Designing a nanobody against Alistipes indistinctus structural protein P5

Target, structural protein P5: MSNARGIRNNNPGNIRKDGSVWRGEVAGPDKSFKTFETMAWGIRAIYHLLNNYRLLYGCDTIEKMIRRWAPPEDGNDTESYISTVANLSGVPRTSRLTTTDRSVMEPIVRAMLRVETGMDVSAADYNQAWERFLKHKK

Starting nanobody, numbered sequentially: QVQLVESGGGLVQAGGSLRLSCAASGSTFRPYDMGWYRQAPGKQRDFLAVINKYGDTYYADSVKGRFTISRDNAKNTAYLQMNSLKVEDTAVYYCAAHRSARSEREYWGQGTQVTVSS

Structure prediction before any mutation:
């Protein structure tokens, strides 16, 4: 049985190619989705986007973030996604988030990764991803 | 490709109002989220307001109740109505168009100066 697409691409956020090249992005065989060199870079990309969601788009709660991340107009079951992330993370869906607070954001990203890929990844991947996010967050 | 041009900036006394416009050309901005930002000299660019492609709006606490963002997709234009202006609102104001939820592809205007005198 093959791994989920996001696991194979080290891109657990299933971030699409858009003509830009992101930190840790490498060439890969998937024609539609980005490939990262390591899972840590792929998780860092999720932290980076959610930080931008808060800072640039006013999306400072789970429900606002997930509505932007997986809008119902694109065919997603957004309400189920929001509920799953809130339940798994233990963070209420309307709580205001500080995207540089690892104790809040890592459970959220772990839940999102599980929704996107059906899998968990190592604690080491999350440790490295957070270090990289802080180093390159600007 | 989308090009953005801000207009409506200028000098205004504290307590006054201004309406900024952000006109898009090159293609329709309908599929984009439109935002307004400002930057005072020596400071980071601050988020003010966004109106997403579905019409939902979000505001920074510093401007909530005083500023109103809107969009007119038929005219390819976004607006920022600024009321009860304070000297602290003095800055260069920028609009931006943001494409796709999981993307960093974005377009920025050149900025328009707003100066609020006491």
């Amino acid at each position: 049985m093959s791994n989920a697409r996001g696991i194979r691409n080290n891109n657990p956020g299933n971030i699409r190619k858009d003509g830009s090249v992101w930190r840790g992005e490498v060439a890969g065989p998937d024609k539609s989705f980005k490939t990262f060199e390591t899972m840590a870079w792929g998780i860092r990309a999720i932290y980076h986007l959610l930080n931008n969601y808060r800072l640039l788009y006013g999306c400072d709660t789970i429900e606002k973030m997930i509505r932007r991340w997986a809008p119902p107009e694109d065919g997603n079951d957004t309400e189920s996604y929001i509920s799953t992330v809130a339940n798994l993370s233990g963070v209420p869906r309307t709580s205001r988030l500080t995207t540089t607070d690892r104790s809040v954001m890592e459970p959220i990203v772990r839940a999102m990764l599980r929704v996107e890929t059906g899998m968990d990844v190592s604690a080491a991947d999350y440790n490295q991803a957070w270090e990289r996010f802080l180093k390159h967050k600007k | 490709q989308v090009q953005l041009v801000e207009s409506g900036g200028g000098l205004v006394q504290a307590g006054g109002s201004l309406r900024l416009s952000c006109a898009a050309s090159g293609s329709t901005f309908r599929p984009y989220d439109m935002g307004w930002y400002r930057q005072a000299p020596g400071k980071q660019r601050d988020f003010l307001a966004v109106i997403n492609k579905y019409g939902d709006t979000y505001y920074a606490d510093s401007v909530k109740g005083r500023f109103t963002i809107s969009r007119d997709n038929a005219k390819n234009t976004a607006y920022l109505q600024m009321n009860s202006l304070k000297v602290e609102d003095t800055a260069v104001y920028y609009c931006a168009a943001h494409r796709s939820a999981r993307s960093e592809r974005e377009y920025w205007g050149q900025g328009t100066q707003v100066t609020v005198s006491s």

All structures and outcomes here are computed rather than measured, and each effect comes from comparing predicted interfaces.

1. Briefly, what does changing the nanobody's tyrosine 54 to aspartate do to predicted binding? It impairs it. In the starting design, our first template, this CDR2 ring rests against the target's Pro71 and Glu73. The mutant cannot be placed confidently, perhaps because its new negative charge repels that glutamate.

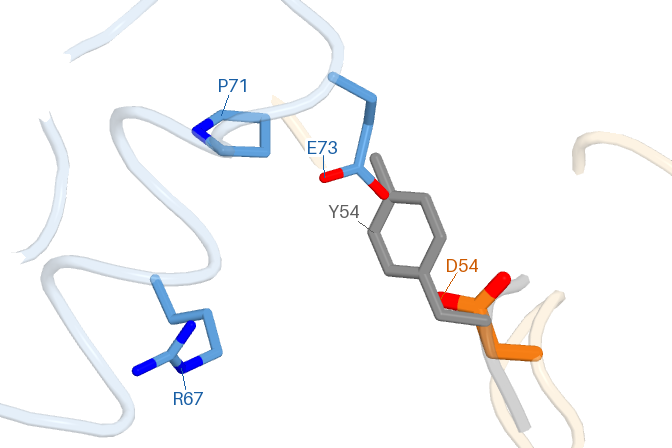
Tyrosine 54 to aspartate near target Arg67, Pro71 and Glu73, with the old side chain gray, the new one orange and target residues blue. Dashes in these pictures mark polar contacts in a single prediction; the text goes by what most predictions agree on, which may be fewer bonds.

2. Is the alanine 101 to phenylalanine variant predicted to bind better, worse or the same as the template? Worse. This CDR3 alanine touches target Arg68 and hydrogen-bonds through its backbone to target Tyr53. Phenylalanine leaves the binding arrangement uncertain, suggesting too little room for a ring.

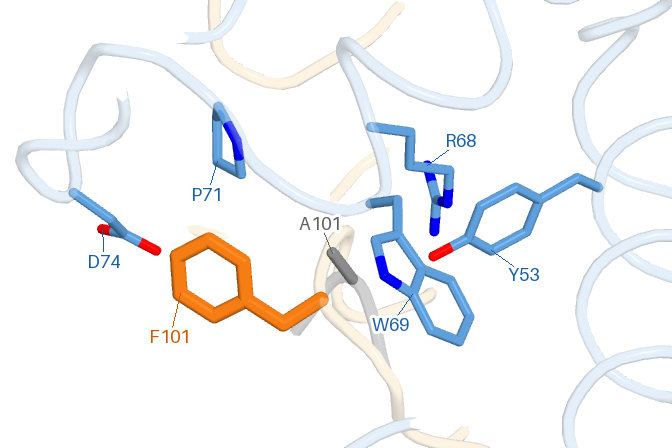
Alanine 101 to phenylalanine, with target Tyr53, Arg68, Trp69, Pro71 and Asp74.

3. Is predicted binding gained or reduced with tyrosine 54 to threonine? Neither; it is about unchanged. Threonine gives up target Pro71 but still touches Glu73, so the aromatic ring seems dispensable. The template keeps tyrosine.

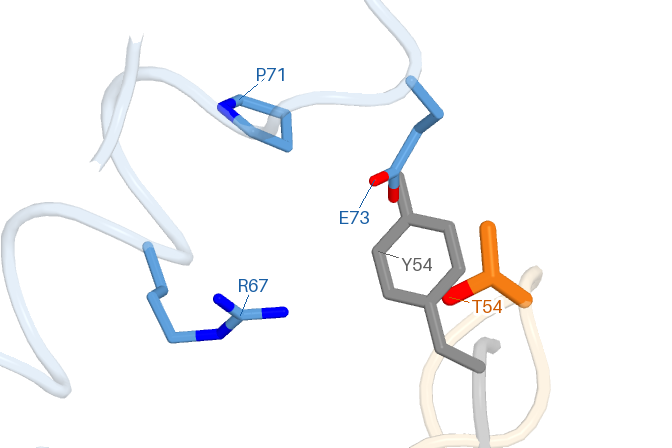
Tyrosine 54 to threonine, with target Arg67, Pro71 and Glu73.

4. In short, how does alanine 101 to tryptophan affect modelled binding? It impairs it. No reliable placement emerges to replace alanine's contacts with target Tyr53 and Arg68. As with phenylalanine, bulk is the likely problem.

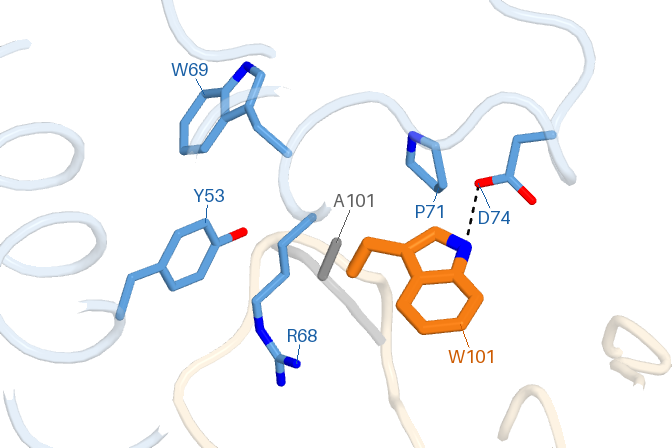
Alanine 101 to tryptophan, with target Tyr53, Arg68, Trp69, Pro71 and Asp74.

5. Would aspartate 33 to leucine be expected to bind better, worse or the same? Worse. This CDR1 aspartate forms a salt bridge with target Arg68. Leucine is similar in size but cannot pair with a positive charge, and the modelled complex becomes uncertain.

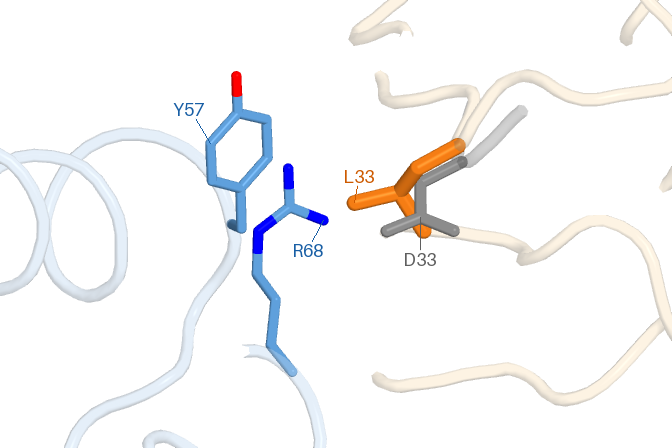
Aspartate 33 to leucine, with target Tyr57 and Arg68.

6. Does histidine 98 to valine raise or lower predicted binding? Neither, to any real extent. Valine in CDR3 still lies against target Tyr57 but loses histidine's hydrogen bond to it. The nanobody's Glu106 now bonds to that tyrosine, possibly compensating, while its Asp56 comes near the like-charged target Glu73. Histidine stays.

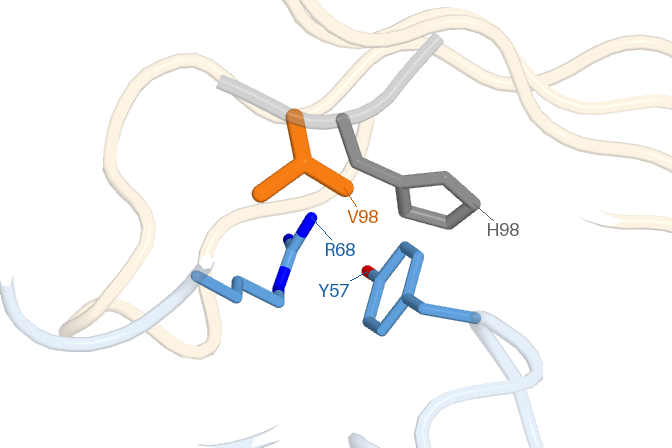
Histidine 98 to valine, with target Tyr57 and Arg68.

7. Briefly, what does aspartate 33 to threonine do to predicted binding? It weakens it. Threonine is polar but neutral, so it cannot keep the salt bridge to target Arg68, and the nanobody finds no dependable position. Polarity alone seems insufficient.

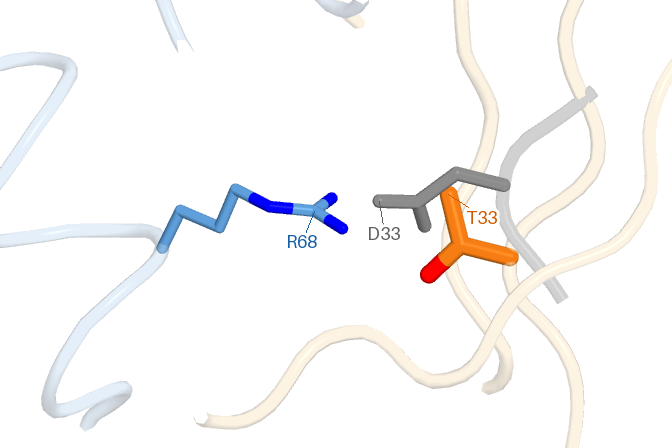
Aspartate 33 to threonine, with target Arg68.

8. Is the aspartate 33 to glycine variant modelled as better, worse or the same? Worse. Removing the side chain leaves target Arg68 without this partner, and the arrangement is again in doubt. Since glycine cannot crowd anything, the missing charge is a likelier cause than fit.

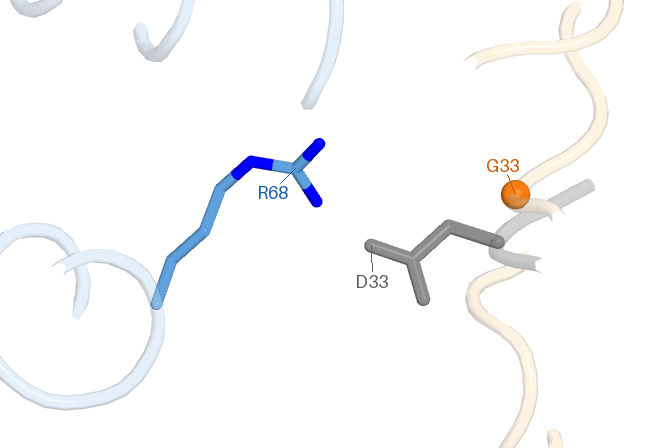
Aspartate 33 to glycine, with target Arg68.

9. Is expected binding gained or reduced with serine 100 to tyrosine? Reduced. This CDR3 serine only grazes target Arg68, yet the tyrosine variant cannot be positioned with confidence. The large ring may disturb the loop, though the contacts do not establish why.

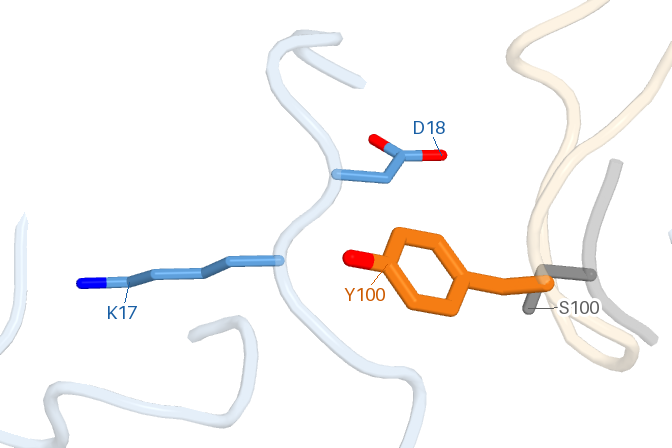
Serine 100 to tyrosine, with target Lys17 and Asp18.

10. In short, how does arginine 105 to glutamate affect predicted binding? It improves it. The CDR3 arginine hydrogen-bonds to the backbone of target Asp18, whereas glutamate hardly reaches that residue. These contacts do not explain the gain. The mutation joins the template.

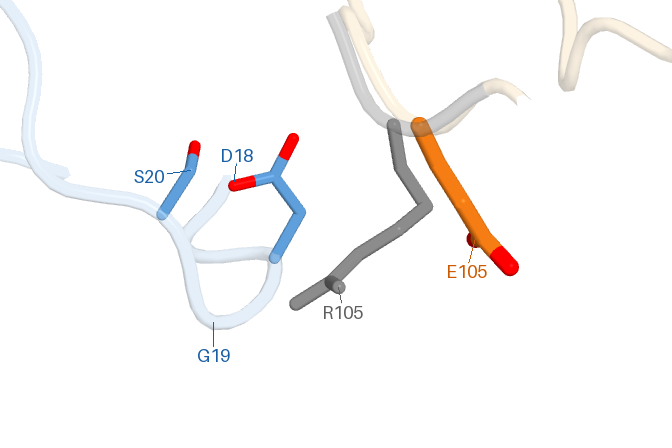
Arginine 105 to glutamate, with target Asp18, Gly19 and Ser20.

11. Is tyrosine 58 to asparagine predicted to be better, worse or the same as the new template? Better. The CDR2 tyrosine leans on target Lys64, while asparagine hydrogen-bonds to the backbone of target Tyr57 and Gly58. A short amide appears well suited to that exposed backbone. The nanobody's Ala101 also picks up contact with target Arg68. Asparagine is carried forward.

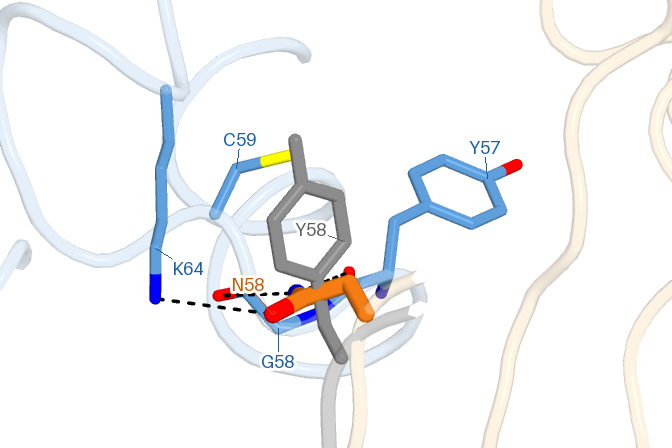
Tyrosine 58 to asparagine, with target Tyr57, Gly58, Cys59 and Lys64.

12. Is modelled binding gained or reduced with tyrosine 54 to lysine? Neither; it stays about level. Lysine keeps tyrosine's contact with target Glu73 and adds a salt bridge to it, and the nanobody's Asp56 no longer sits close to that glutamate. The charges look more favorable, but the cost of shedding water may offset them. Tyrosine remains.

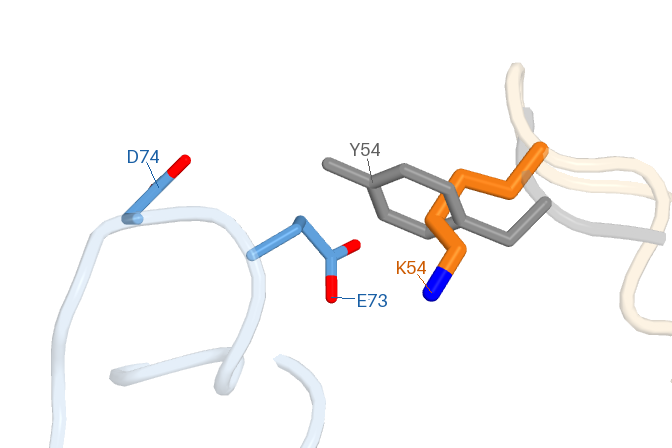
Tyrosine 54 to lysine, with target Glu73 and Asp74.

13. Briefly, what does alanine 101 to glycine do to predicted binding? It improves it greatly. Glycine keeps the backbone hydrogen bond to target Tyr53 and sheds alanine's contacts with target Arg68 and Trp69. The nanobody's Asn58 settles against target Gly58, while its Ser103 loses a hydrogen bond to target Asp18. Even a methyl group may crowd this spot, or glycine's flexibility may let the loop sit better. Glycine enters the template.

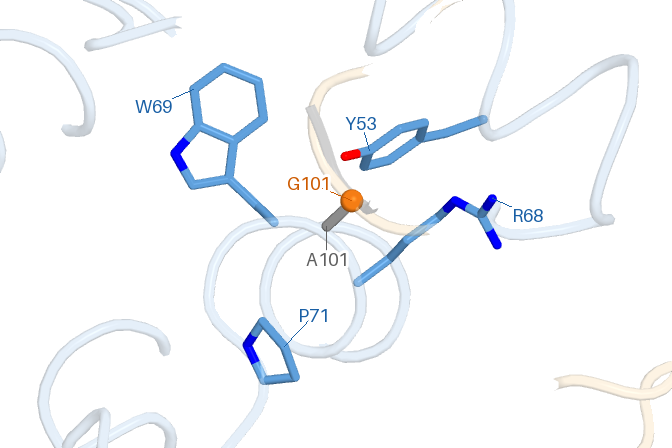
Alanine 101 to glycine, with target Tyr53, Arg68, Trp69 and Pro71.

14. Would glycine 101 to tryptophan be expected to bind better, worse or the same? Far worse. The backbone bond to target Tyr53 disappears, and tryptophan lies against target Arg16 instead. Elsewhere, the nanobody's Tyr54, Asp56 and Ser103 gain polar links to target Asp74, Arg67 and Asp18, respectively, while its Asn58 loses its snug fit against target Gly58. The bulk seems to shift the interface, at a cost the new links do not repay.

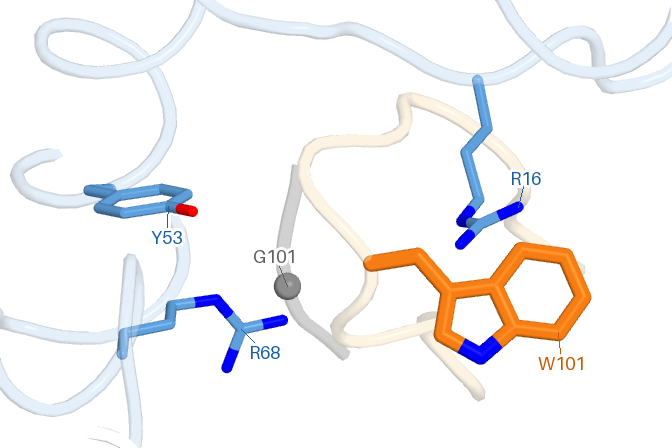
Glycine 101 to tryptophan, with target Arg16, Tyr53 and Arg68.

15. Is predicted binding gained or reduced with valine 50 to proline? Sharply reduced. Proline touches target Tyr57 as the CDR2 valine does, but the nanobody's framework residue Phe47 loses contact with that ring. Proline restricts the backbone and lacks an amide hydrogen, so it may distort the strand supporting this hydrophobic patch.

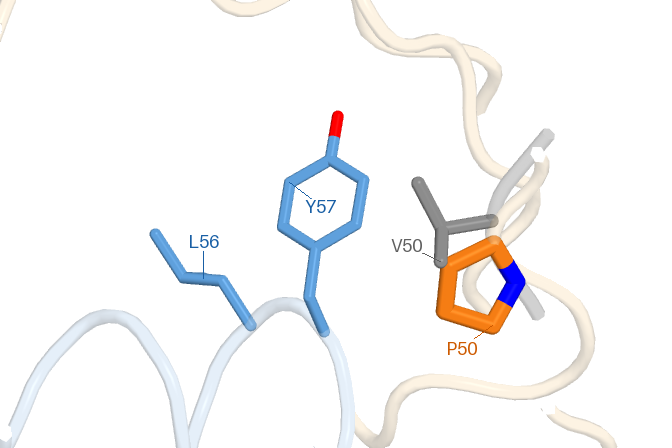
Valine 50 to proline, with target Leu56 and Tyr57.

16. In short, how does aspartate 33 to glycine affect modelled binding on the current template? It impairs it. The salt bridge to target Arg68 goes, and glycine makes no lasting contact. The nanobody's His98 also loses its hydrogen bond to target Tyr57, so the aspartate may help organize neighboring contacts.

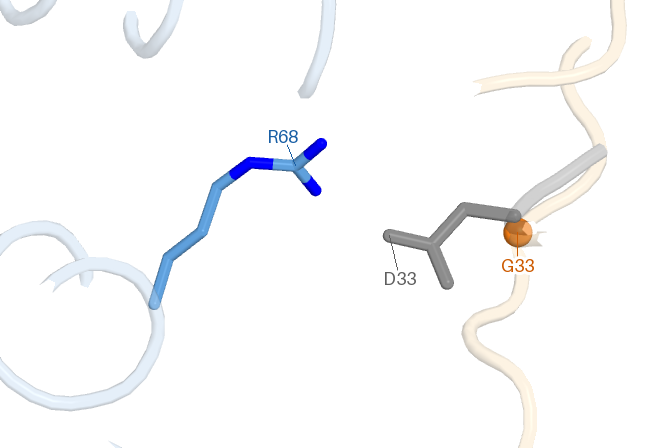
Aspartate 33 to glycine, with target Arg68.

17. Is the aspartate 33 to alanine variant predicted to be better, worse or the same? Far worse. Alanine only brushes target Arg68, with no salt bridge. The nanobody's Ser103 regains its bond to target Asp18, but its Asn58 fits less closely against target Gly58. Lost charge probably underlies the decline, though the contacts do not explain why it is steeper than with glycine.

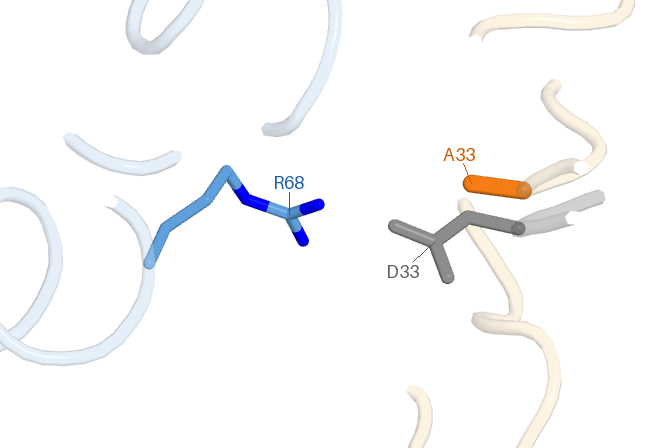
Aspartate 33 to alanine, with target Arg68.

The best design carries arginine 105 to glutamate, tyrosine 58 to asparagine and alanine 101 to glycine. It is predicted to bind far better than the start, with a confidently modelled interface.

Final nanobody: QVQLVESGGGLVQAGGSLRLSCAASGSTFRPYDMGWYRQAPGKQRDFLAVINKYGDTNYADSVKGRFTISRDNAKNTAYLQMNSLKVEDTAVYYCAAHRSGRSEEEYWGQGTQVTVSS

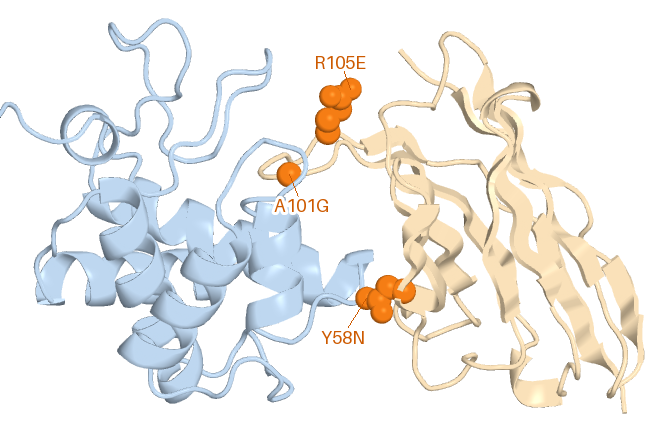
The final complex, with the target pale blue, the nanobody pale orange and side chains that differ from the start as orange spheres.

What does this target want from a binder? The predictions favor aspartate at nanobody position 33 to pair with target Arg68, glycine at 101 with its backbone bonded to target Tyr53, and a short amide at 58 to meet the backbone of target Tyr57 and Gly58. They also prefer glutamate to arginine at 105, for unclear reasons. The nanobody's Tyr37, Phe47 and Val50 provide a hydrophobic surface for the target's Leu56 to Gly58 stretch, and position 98 covers target Tyr57 with either histidine or valine.

Other modelled contacts go untested. The nanobody's Arg102 engages target Gly13, Trp69 and Glu116, its Glu104 meets target Trp22 and His48, its Asp61 pairs with target Arg96, and the backbone of its Arg99 bonds to target Arg68.

Nanobody position 54 tolerates tyrosine, threonine or lysine, but the predictions argue against aspartate there, beside target Glu73. They also disfavor neutral replacements at 33, large rings at 100 or 101, and proline at 50.